# Designing an antibody Fv against CutA

The surface covered by this binder lies on CutA, a bacterial divalent-cation tolerance protein. It spans neighbouring strands, the start of a helix and nearby loops, and it mixes charged, polar and aromatic side chains.

Target sequence: MEQAALVYTTWPSVVEAEAAGLALIEATLAACVNILPGMRSIYRWEGVVERAQETVMIVKTNTTRSDAVVAAVRARHPYKTPAIVVVPVTGGEPAYLAWIITETAE

Starting design: VH: EVQLLESGGGLVQPGGSLRLSCAASGFNFLSFDQMWVRQAPGKGLEWVSGIIPNIDSTVYADSVKGRFTISRDNSKNTLYLQMNSLRAEDTAVYYCAYTTLHTHDMDGKAIWGQGTMVTVSS VL: DIQMTQSPSTLSASVGDRVTITCRASQSIFDFLAWYQQKPGKAPKLLIYKARRLQSGVPSRFSGSGSGTEFTLTISSLQPDDFATYYCQQFDDGFTFGQGTKVEIK

This is the structural model for those sequences.
């Protein structure tokens, strides 16, 4: 059953996120990517609260493609353990969601 | 074989211009903060300019704003510093440096060139 | 620019001494602080990043602490190889260095 999904990813640079995003579009693995520079994170690491600065790329795709998106992002990613998180879409503007499905159909 | 190769230093008169180059090879330089750092003879390190990859933006130290321009050519893996309106106080060894210090998902690294000397003198 | 103030400017010590160098930022830089070692005629070498993370290959006698505006580099037992000049660098906004601390043989 085809449904829209988001894949949330983080990157050390805008340029690397853009290259990965374009590759996903060209491979029909995504309908759209959003690239958001200047993300700051706060996390606990080995008992200490730390901060980081990164780029977010949100991939708009189909649930049937999400495993392939994860694999493609992983293959291009400079991190050892990149943040790649699949988020199911449970609703939204119907024509927009249908467009995502159409652009990621195989 | 990680390398940074600086060039373009030399002797120049006050008010003159120089362009420094830093060719990078052997690593994933797109993930790195990229910067120019200078050191006057017998003095400490002074940051000059940088490119911040997570916002794809250039930044400048107050002492060089309006006179220096950092740029890069990703197809040549080369970082540049265009220095205009040079002054005697700009005399220094200029290093290029690439660092990955902002993210927890990469090991911290700092890669430095060997430096190129810029002398601004009458 | 964020100003970084190191103290002391010069420090005389003997092999085996515990050495402490401090660095103060003009505003909070969270944990975005690195420590470098520089020997005459050489480029700087990264020791510590994110205030307390030891760079690979750096001896465990080096440690860093602090957050916000106050930071410390400690050498637990000074070795002959440790006579050098040490710099802090903030990387929250720009990449400003402290003025340096020269560690000299007593």
């Amino acid at each position: 059953m085809e449904q829209a999904a988001l894949v949330y990813t983080t990157w050390p640079s805008v340029v690397e996120a853009e290259a990965a995003g374009l590759a996903l579009i060209e491979a029909t693995l995504a309908a759209c990517v959003n690239i958001l520079p200047g993300m700051r994170s706060i996390y606990r690491w080995e008992g200490v609260v730390e901060r980081a600065q990164e780029t977010v790329m949100i991939v708009k795709t189909n649930t049937t493609r999400s495993d392939a998106v994860v694999a493609a992002v992983r293959a291009r990613h400079p991190y050892k353990t990149p943040a790649i998180v699949v988020v199911p879409v449970t609703g939204g503007e119907p024509a927009y969601l249908a467009w995502i499905i159409t652009e990621t159909a195989e | 074989e990680v390398q940074l190769l600086e060039s373009g230093g030399g002797l120049v008169q006050p008010g003159g211009s120089l362009r420094l180059s830093c060719a990078a090879s052997g690593f994933n330089f797109l993930s790195f903060d990229q910067m120019w750092v200078r050191q006057a003879p017998g003095k400490g390190l002074e940051w000059v300019s940088g490119i911040i990859p997570n916002i794809d933006s250039t930044v400048y130290a107050d002492s060089v704003k309006g006179r220096f321009t950092i740029s890069r050519d990703n197809s040549k893996n080369t970082l540049y510093l265009q220095m205009n309106s040079l002054r005697a106080e700009d005399t220094a060894v200029y290093y290029c440096a690439y660092t990955t210090l902002h993210t927890h998902d990469m090991d911290g690294k700092a890669i430095w060139g060997q430096g190129t000397m810029v002398t601004v003198s009458s | 620019d964020i100003q970084m103030t190191q103290s002391p400017s010069t420090l005389s010590a003997s092999v085996g001494d515990r050495v402490t160098i401090t660095c103060r930022a003009s505003q909070s830089i969270f944990d975005f602080l690195a420590w470098y070692q520089q020997k005459p005629g050489k480029a700087p070498k990264l020791l510590i990043y994110k205030a307390r993370r030891l760079q690979s290959g750096v001896p465990s006698r080096f440690s860093g602490s602090g957050s916000g505006t106050e930071f410390t580099l400690t050498i637990s037992s000074l070795q002959p190889d440790d006579f050098a000049t040490y710099y802090c660098q903030q990387f929250d906004d720009g990449f400003t260095f402290g003025q340096g601390t020269k560690v000299e043989i007593k």

All the structures and outcomes here come from computation, and none has been measured in an experiment. Residues are numbered sequentially along each chain, without an antibody numbering scheme. Binder residues carry the prefix VH or VL, and unprefixed residues belong to CutA. Each variant is made from the running best and compared with it.

1. VH His102→Arg changes a CDR-H3 residue that rests against Gln53 and hydrogen-bonds to it through both backbone and side chain. The mutation is expected to help, and this variant becomes the running best. Arginine keeps the hydrogen bonding, while VH Asn54 gains a backbone bond to Pro12 and VL Asp31 is no longer close to the like charge of Glu50. A long, positive hydrogen-bond donor may suit a site next to the acidic Glu54.

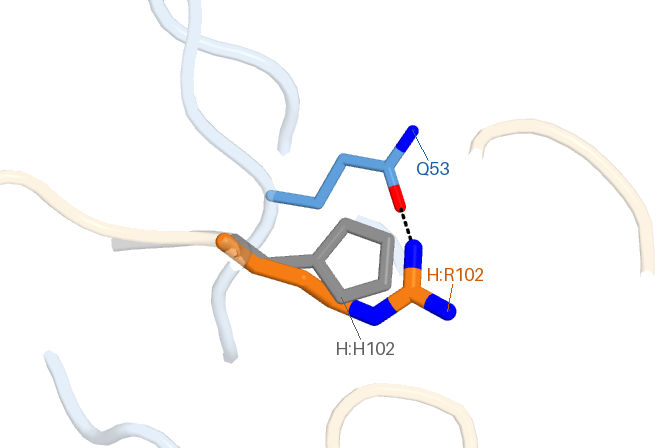
VH His102→Arg beside Gln53, with the old side chain in gray, the new one in orange and target residues in blue. In every panel, a dashed line is a polar contact in that particular model; the text goes by what most predictions agree on, which may be fewer bonds.

2. VH Ser57→Glu and VH Met106→Leu come together. The CDR-H2 serine has no lasting contact with CutA, while the CDR-H3 methionine lies against Pro12 and Tyr79. The pair is expected to help, so both are carried forward. The glutamate also stays off the target, and the leucine takes over the methionine's partners. A less flexible hydrophobic side chain may sit well against these rings, but neither mutation can be credited separately.

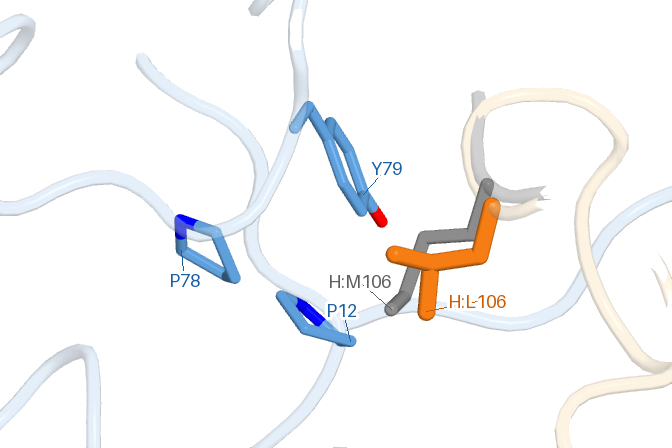
VH Met106→Leu with Pro12, Pro78 and Tyr79.

3. VH Phe29→Ser removes a CDR-H1 ring that makes no persistent contact with the target. Little change is expected, and the running best stands. Serine does not engage CutA either, which suggests that this side chain contributes little to the modelled interface.

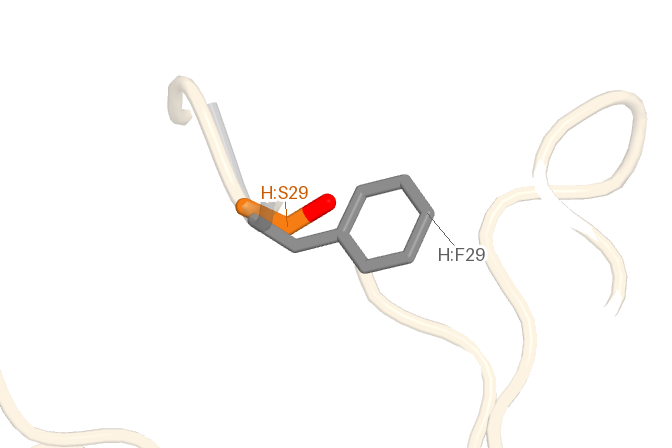
VH Phe29→Ser, with no target residue near enough to be drawn.

4. VL Phe30→Leu replaces the CDR-L1 ring that leans on Arg51. This is expected to hurt, and the phenylalanine stays. Leucine still touches Arg51, and VH Thr103 picks up a contact with Pro12. The likely loss is the aromatic face, which can interact with arginine's flat, charged group in a way that leucine cannot.

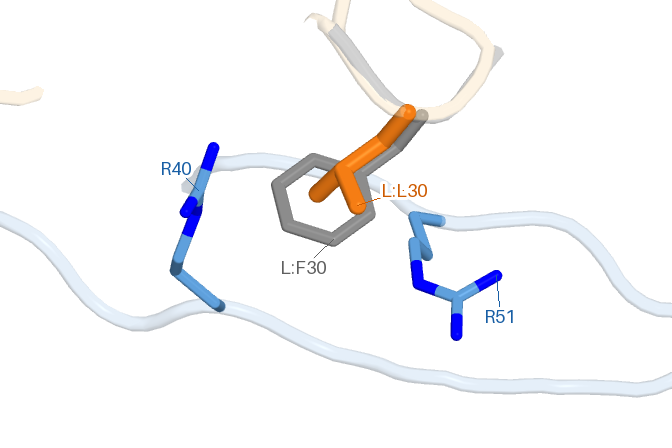
VL Phe30→Leu near Arg40 and Arg51.

5. VL Asp92→Tyr alters a CDR-L3 residue that forms a salt bridge with Arg40 and a hydrogen bond to Gln53. It is expected to make no real difference and is not kept. Tyrosine gives up those interactions but hydrogen-bonds to Arg40. That bond may compensate, so a negative charge seems optional here.

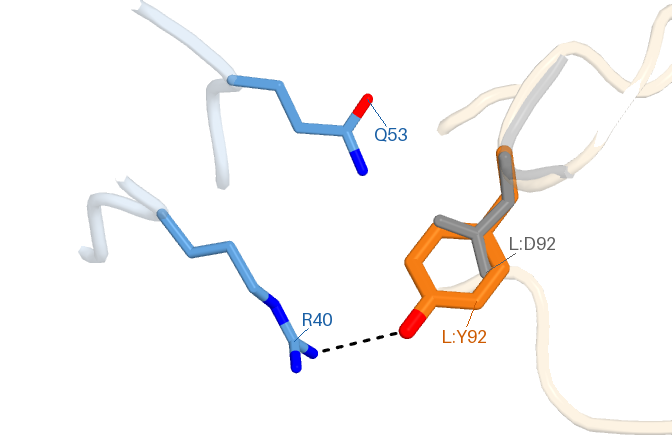
VL Asp92→Tyr with Arg40 and Gln53.

6. VH Asn28→Ile and VH Ser31→Arg change CDR-H1 residues that each hydrogen-bond to Glu16, with the serine also touching Pro12. Together they are expected to hurt, so both are dropped. Isoleucine only grazes Glu16, whereas arginine forms a salt bridge with it and lies against Pro12 and Pro78. The new charge pair may not repay the loss of the short polar contacts, although either mutation could be responsible.

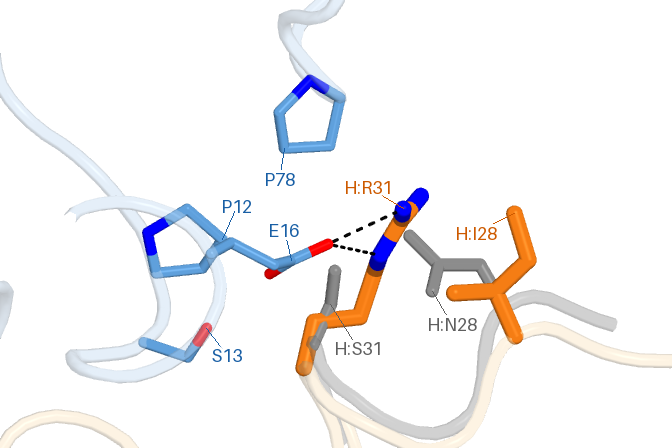
VH Ser31→Arg and VH Asn28→Ile around Pro12, Ser13, Glu16 and Pro78.

7. VH Pro53→Val falls in CDR-H2, where the proline sits against Ser13 and bonds backbone to backbone with Val14. Valine is expected to help and joins the running best. It preserves these contacts, and the backbone of VH Leu30 gains a hydrogen bond to Ser13. Removing proline's ring constraint may let the neighbouring loops settle better against the start of the helix.

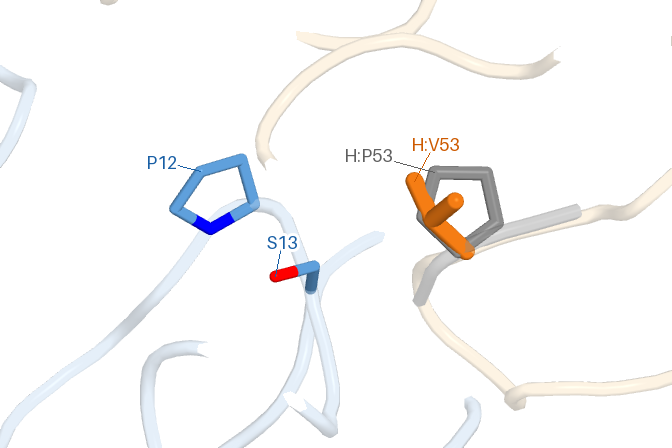
VH Pro53→Val next to Pro12 and Ser13.

8. VL Lys50→Arg swaps a CDR-L2 residue that hydrogen-bonds to Tyr43 and to the backbone of Arg51. Although the charge is unchanged, the swap is expected to hurt, and lysine remains. Arginine holds the Arg51 backbone but loses Tyr43, and VL Arg52 loses its salt bridge to Glu50. Lysine's compact amino group probably fits between its partners better than arginine's broad tip.

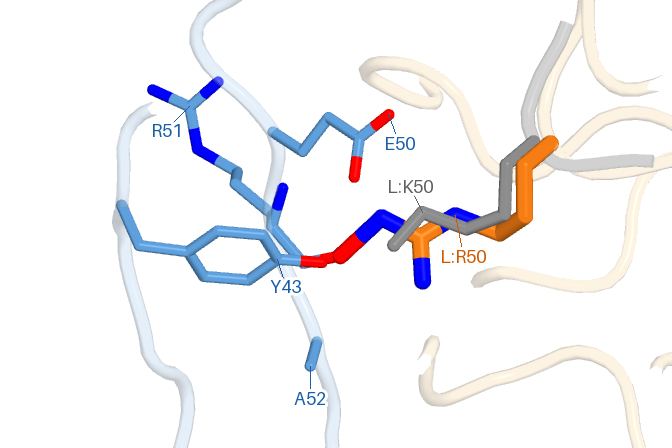
VL Lys50→Arg among Tyr43, Glu50, Arg51 and Ala52.

9. VH Arg102→Tyr is paired with VL Phe91→Trp. The arginine bonds to and rests on Gln53, which the CDR-L3 phenylalanine merely brushes. The combination is expected to hurt and is set aside. Tyrosine lies against Ala52, Glu54 and Tyr79 without bonding to Gln53, and tryptophan finds no stable partner. Contacts shift along CDR-H3, with VH Leu106 trading Pro12 for Pro78. Losing the Gln53 anchor is a plausible cause, but the tryptophan may share the blame.

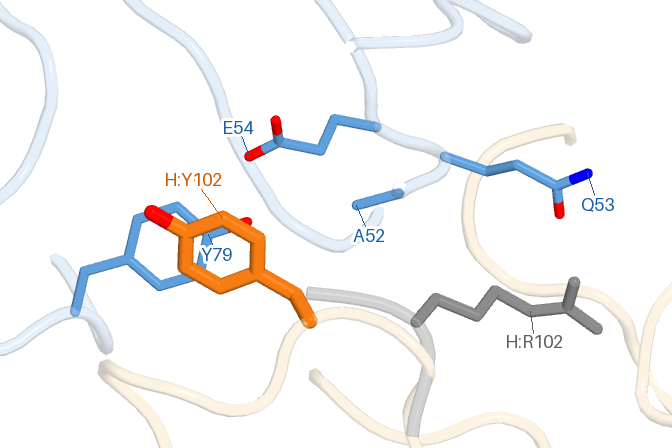
VH Arg102→Tyr with Ala52, Gln53, Glu54 and Tyr79.

10. VH Ser31→Gly accompanies VL Phe32→Trp. The serine touches Pro12 and bonds to Glu16, while the CDR-L1 phenylalanine covers Arg51, Ala52 and Gln53. This variant is expected to hurt badly, and neither mutation is kept. Glycine makes only faint contact, and VH Asn28 also loses its bond to Glu16. Tryptophan covers the same stretch and bonds to the Arg51 backbone, but VL Asp31 stops doing so. The loss of hydrogen bonding to Glu16, also seen in variant 6, may matter, though the larger ring could contribute too.

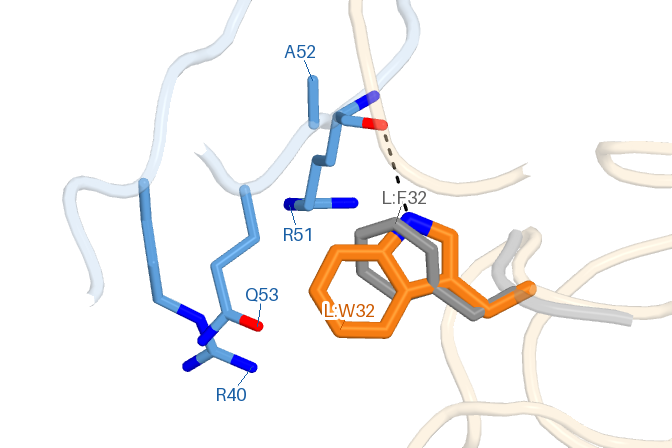
VL Phe32→Trp against Arg40, Arg51, Ala52 and Gln53.

11. VH Arg102→Ser shortens the side chain that lies along Gln53 and hydrogen-bonds to it. The shortening is expected to hurt, so arginine is retained. Serine keeps only the backbone bond. VH Thr103 also loses touch with Glu54, and the salt bridge from VL Arg52 to Glu50 disappears. Because this mutation comes alone, it suggests that backbone pairing is not the whole contribution and that the side chain's reach matters.

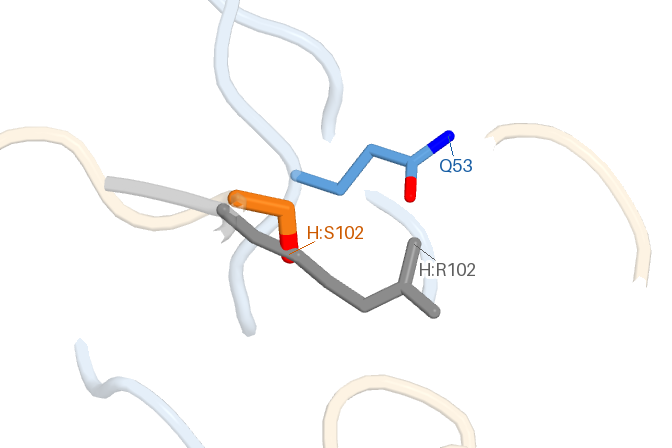
VH Arg102→Ser beside Gln53.

12. VH Asn54→Gln lengthens a CDR-H2 residue that lies against Gln53 and Glu54 and uses its backbone to bond with Gly38 and Thr55. The extra length is expected to hurt, leaving the running best unchanged. Glutamine adds a bond to Gln53, but it now reaches the Gly38 backbone through its side chain. Direct backbone pairing with the strand may be worth more than the added contact.

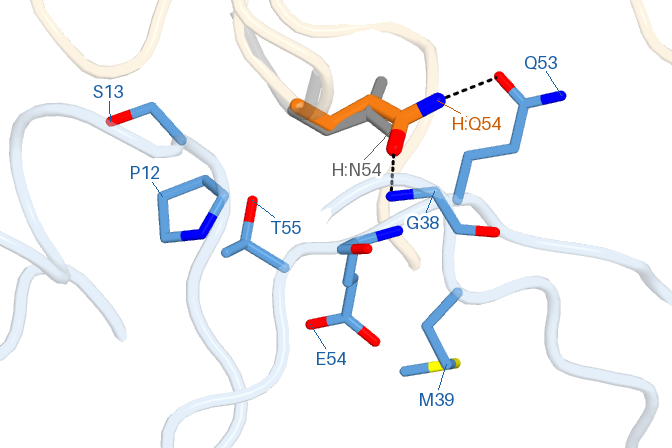
VH Asn54→Gln surrounded by Gly38, Gln53, Glu54 and Thr55.

13. VH Leu30→Phe is combined with VH Asp105→Asn. The CDR-H1 leucine rests on Val15 and Glu16 and bonds to Ser13 through its backbone. The CDR-H3 aspartate touches Tyr79 and sits near the like charge of Glu54. The expected effect is neutral, and the pair is not adopted. Phenylalanine reproduces the leucine's contacts, while asparagine keeps Tyr79 without the charge repulsion. Both positions may be tolerant, or their effects may cancel.

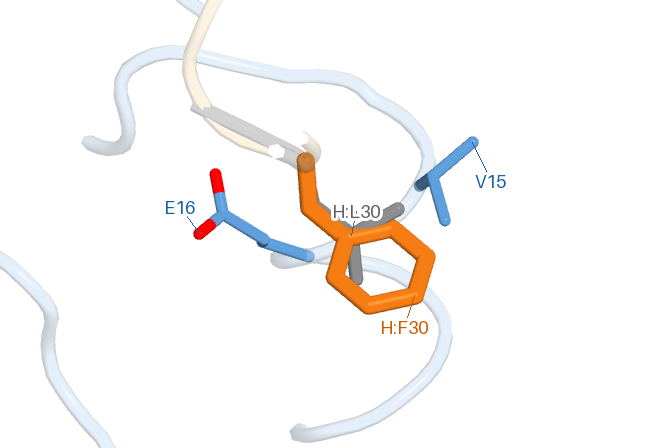
VH Leu30→Phe over Val15 and Glu16.

14. VH Asn54→Ser and VH Arg102→Ser shrink the residue bonded to Gly38 and Thr55 and the residue anchored on Gln53. The double mutation is expected to hurt and is discarded. VH Ser54 keeps the asparagine's contacts and adds a bond to Gln53. VH Ser102 again keeps only its backbone bond, and VL Asp92 lets go of Gln53. Since VH Arg102→Ser is unfavorable alone, it could explain the outcome, which leaves the worth of VH Ser54 unresolved.

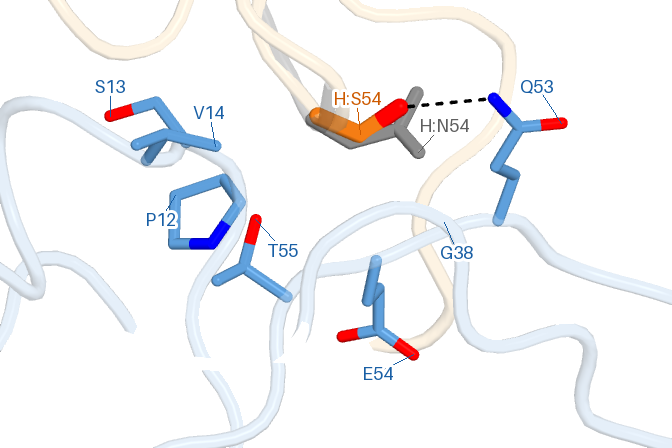
VH Asn54→Ser with Gly38, Gln53, Glu54 and Thr55.

15. VL Arg53→Lys exchanges a CDR-L2 residue that forms a salt bridge with Glu50. Essentially no change is expected, and the running best keeps its arginine. Lysine makes the same bridge, so positive charge seems to matter more here than exact shape.

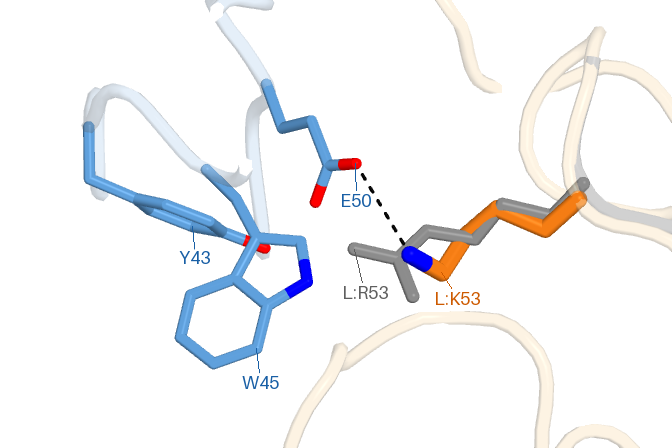
VL Arg53→Lys near Tyr43, Trp45 and Glu50.

The best design overall is variant 7, which carries VH His102→Arg, VH Ser57→Glu, VH Met106→Leu and VH Pro53→Val. It is predicted to be far better than the starting design, and its interface is modelled with confidence.

Final design: VH: EVQLLESGGGLVQPGGSLRLSCAASGFNFLSFDQMWVRQAPGKGLEWVSGIIVNIDETVYADSVKGRFTISRDNSKNTLYLQMNSLRAEDTAVYYCAYTTLRTHDLDGKAIWGQGTMVTVSS VL: DIQMTQSPSTLSASVGDRVTITCRASQSIFDFLAWYQQKPGKAPKLLIYKARRLQSGVPSRFSGSGSGTEFTLTISSLQPDDFATYYCQQFDDGFTFGQGTKVEIK

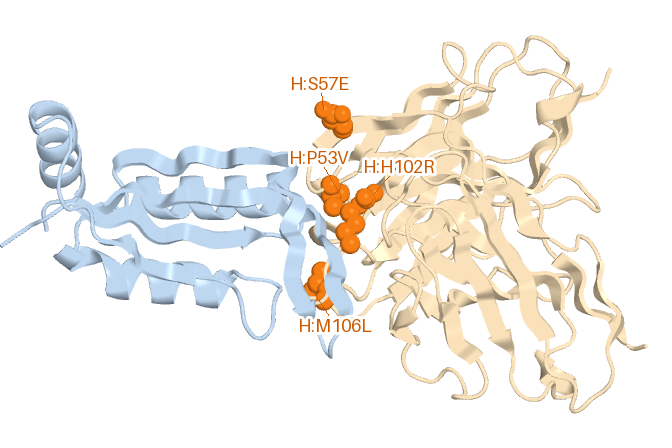
The final complex, with CutA in pale blue, the binder in pale orange and the side chains that differ from the start as orange spheres.

The predictions favor a binder that grips the strand around Gln53 from both chains. VH position 102 does best with arginine, which bonds to Gln53 through backbone and side chain, and VH Asn54 pairs with the neighbouring backbone at Gly38. On the VL side, the models favor an aromatic ring at position 30 against Arg51 and lysine at position 50 between Tyr43 and the Arg51 backbone. VL Phe32 covers the adjoining stretch, and positive side chains at VL positions 52 and 53 meet Glu50, with either arginine or lysine serving at 53.

Near the helix, the predictions favor valine over proline at VH position 53 and, less certainly, small polar donors at VH positions 28 and 31 facing Glu16. Hydrophobic VH Leu106 covers Pro12 and Tyr79, while VH position 29 and VL position 92 appear tolerant. The changes to avoid are shortening VH Arg102, lengthening VH Asn54, removing the ring of VL Phe30, putting arginine in place of VL Lys50 and, probably, giving up the hydrogen bonds to Glu16.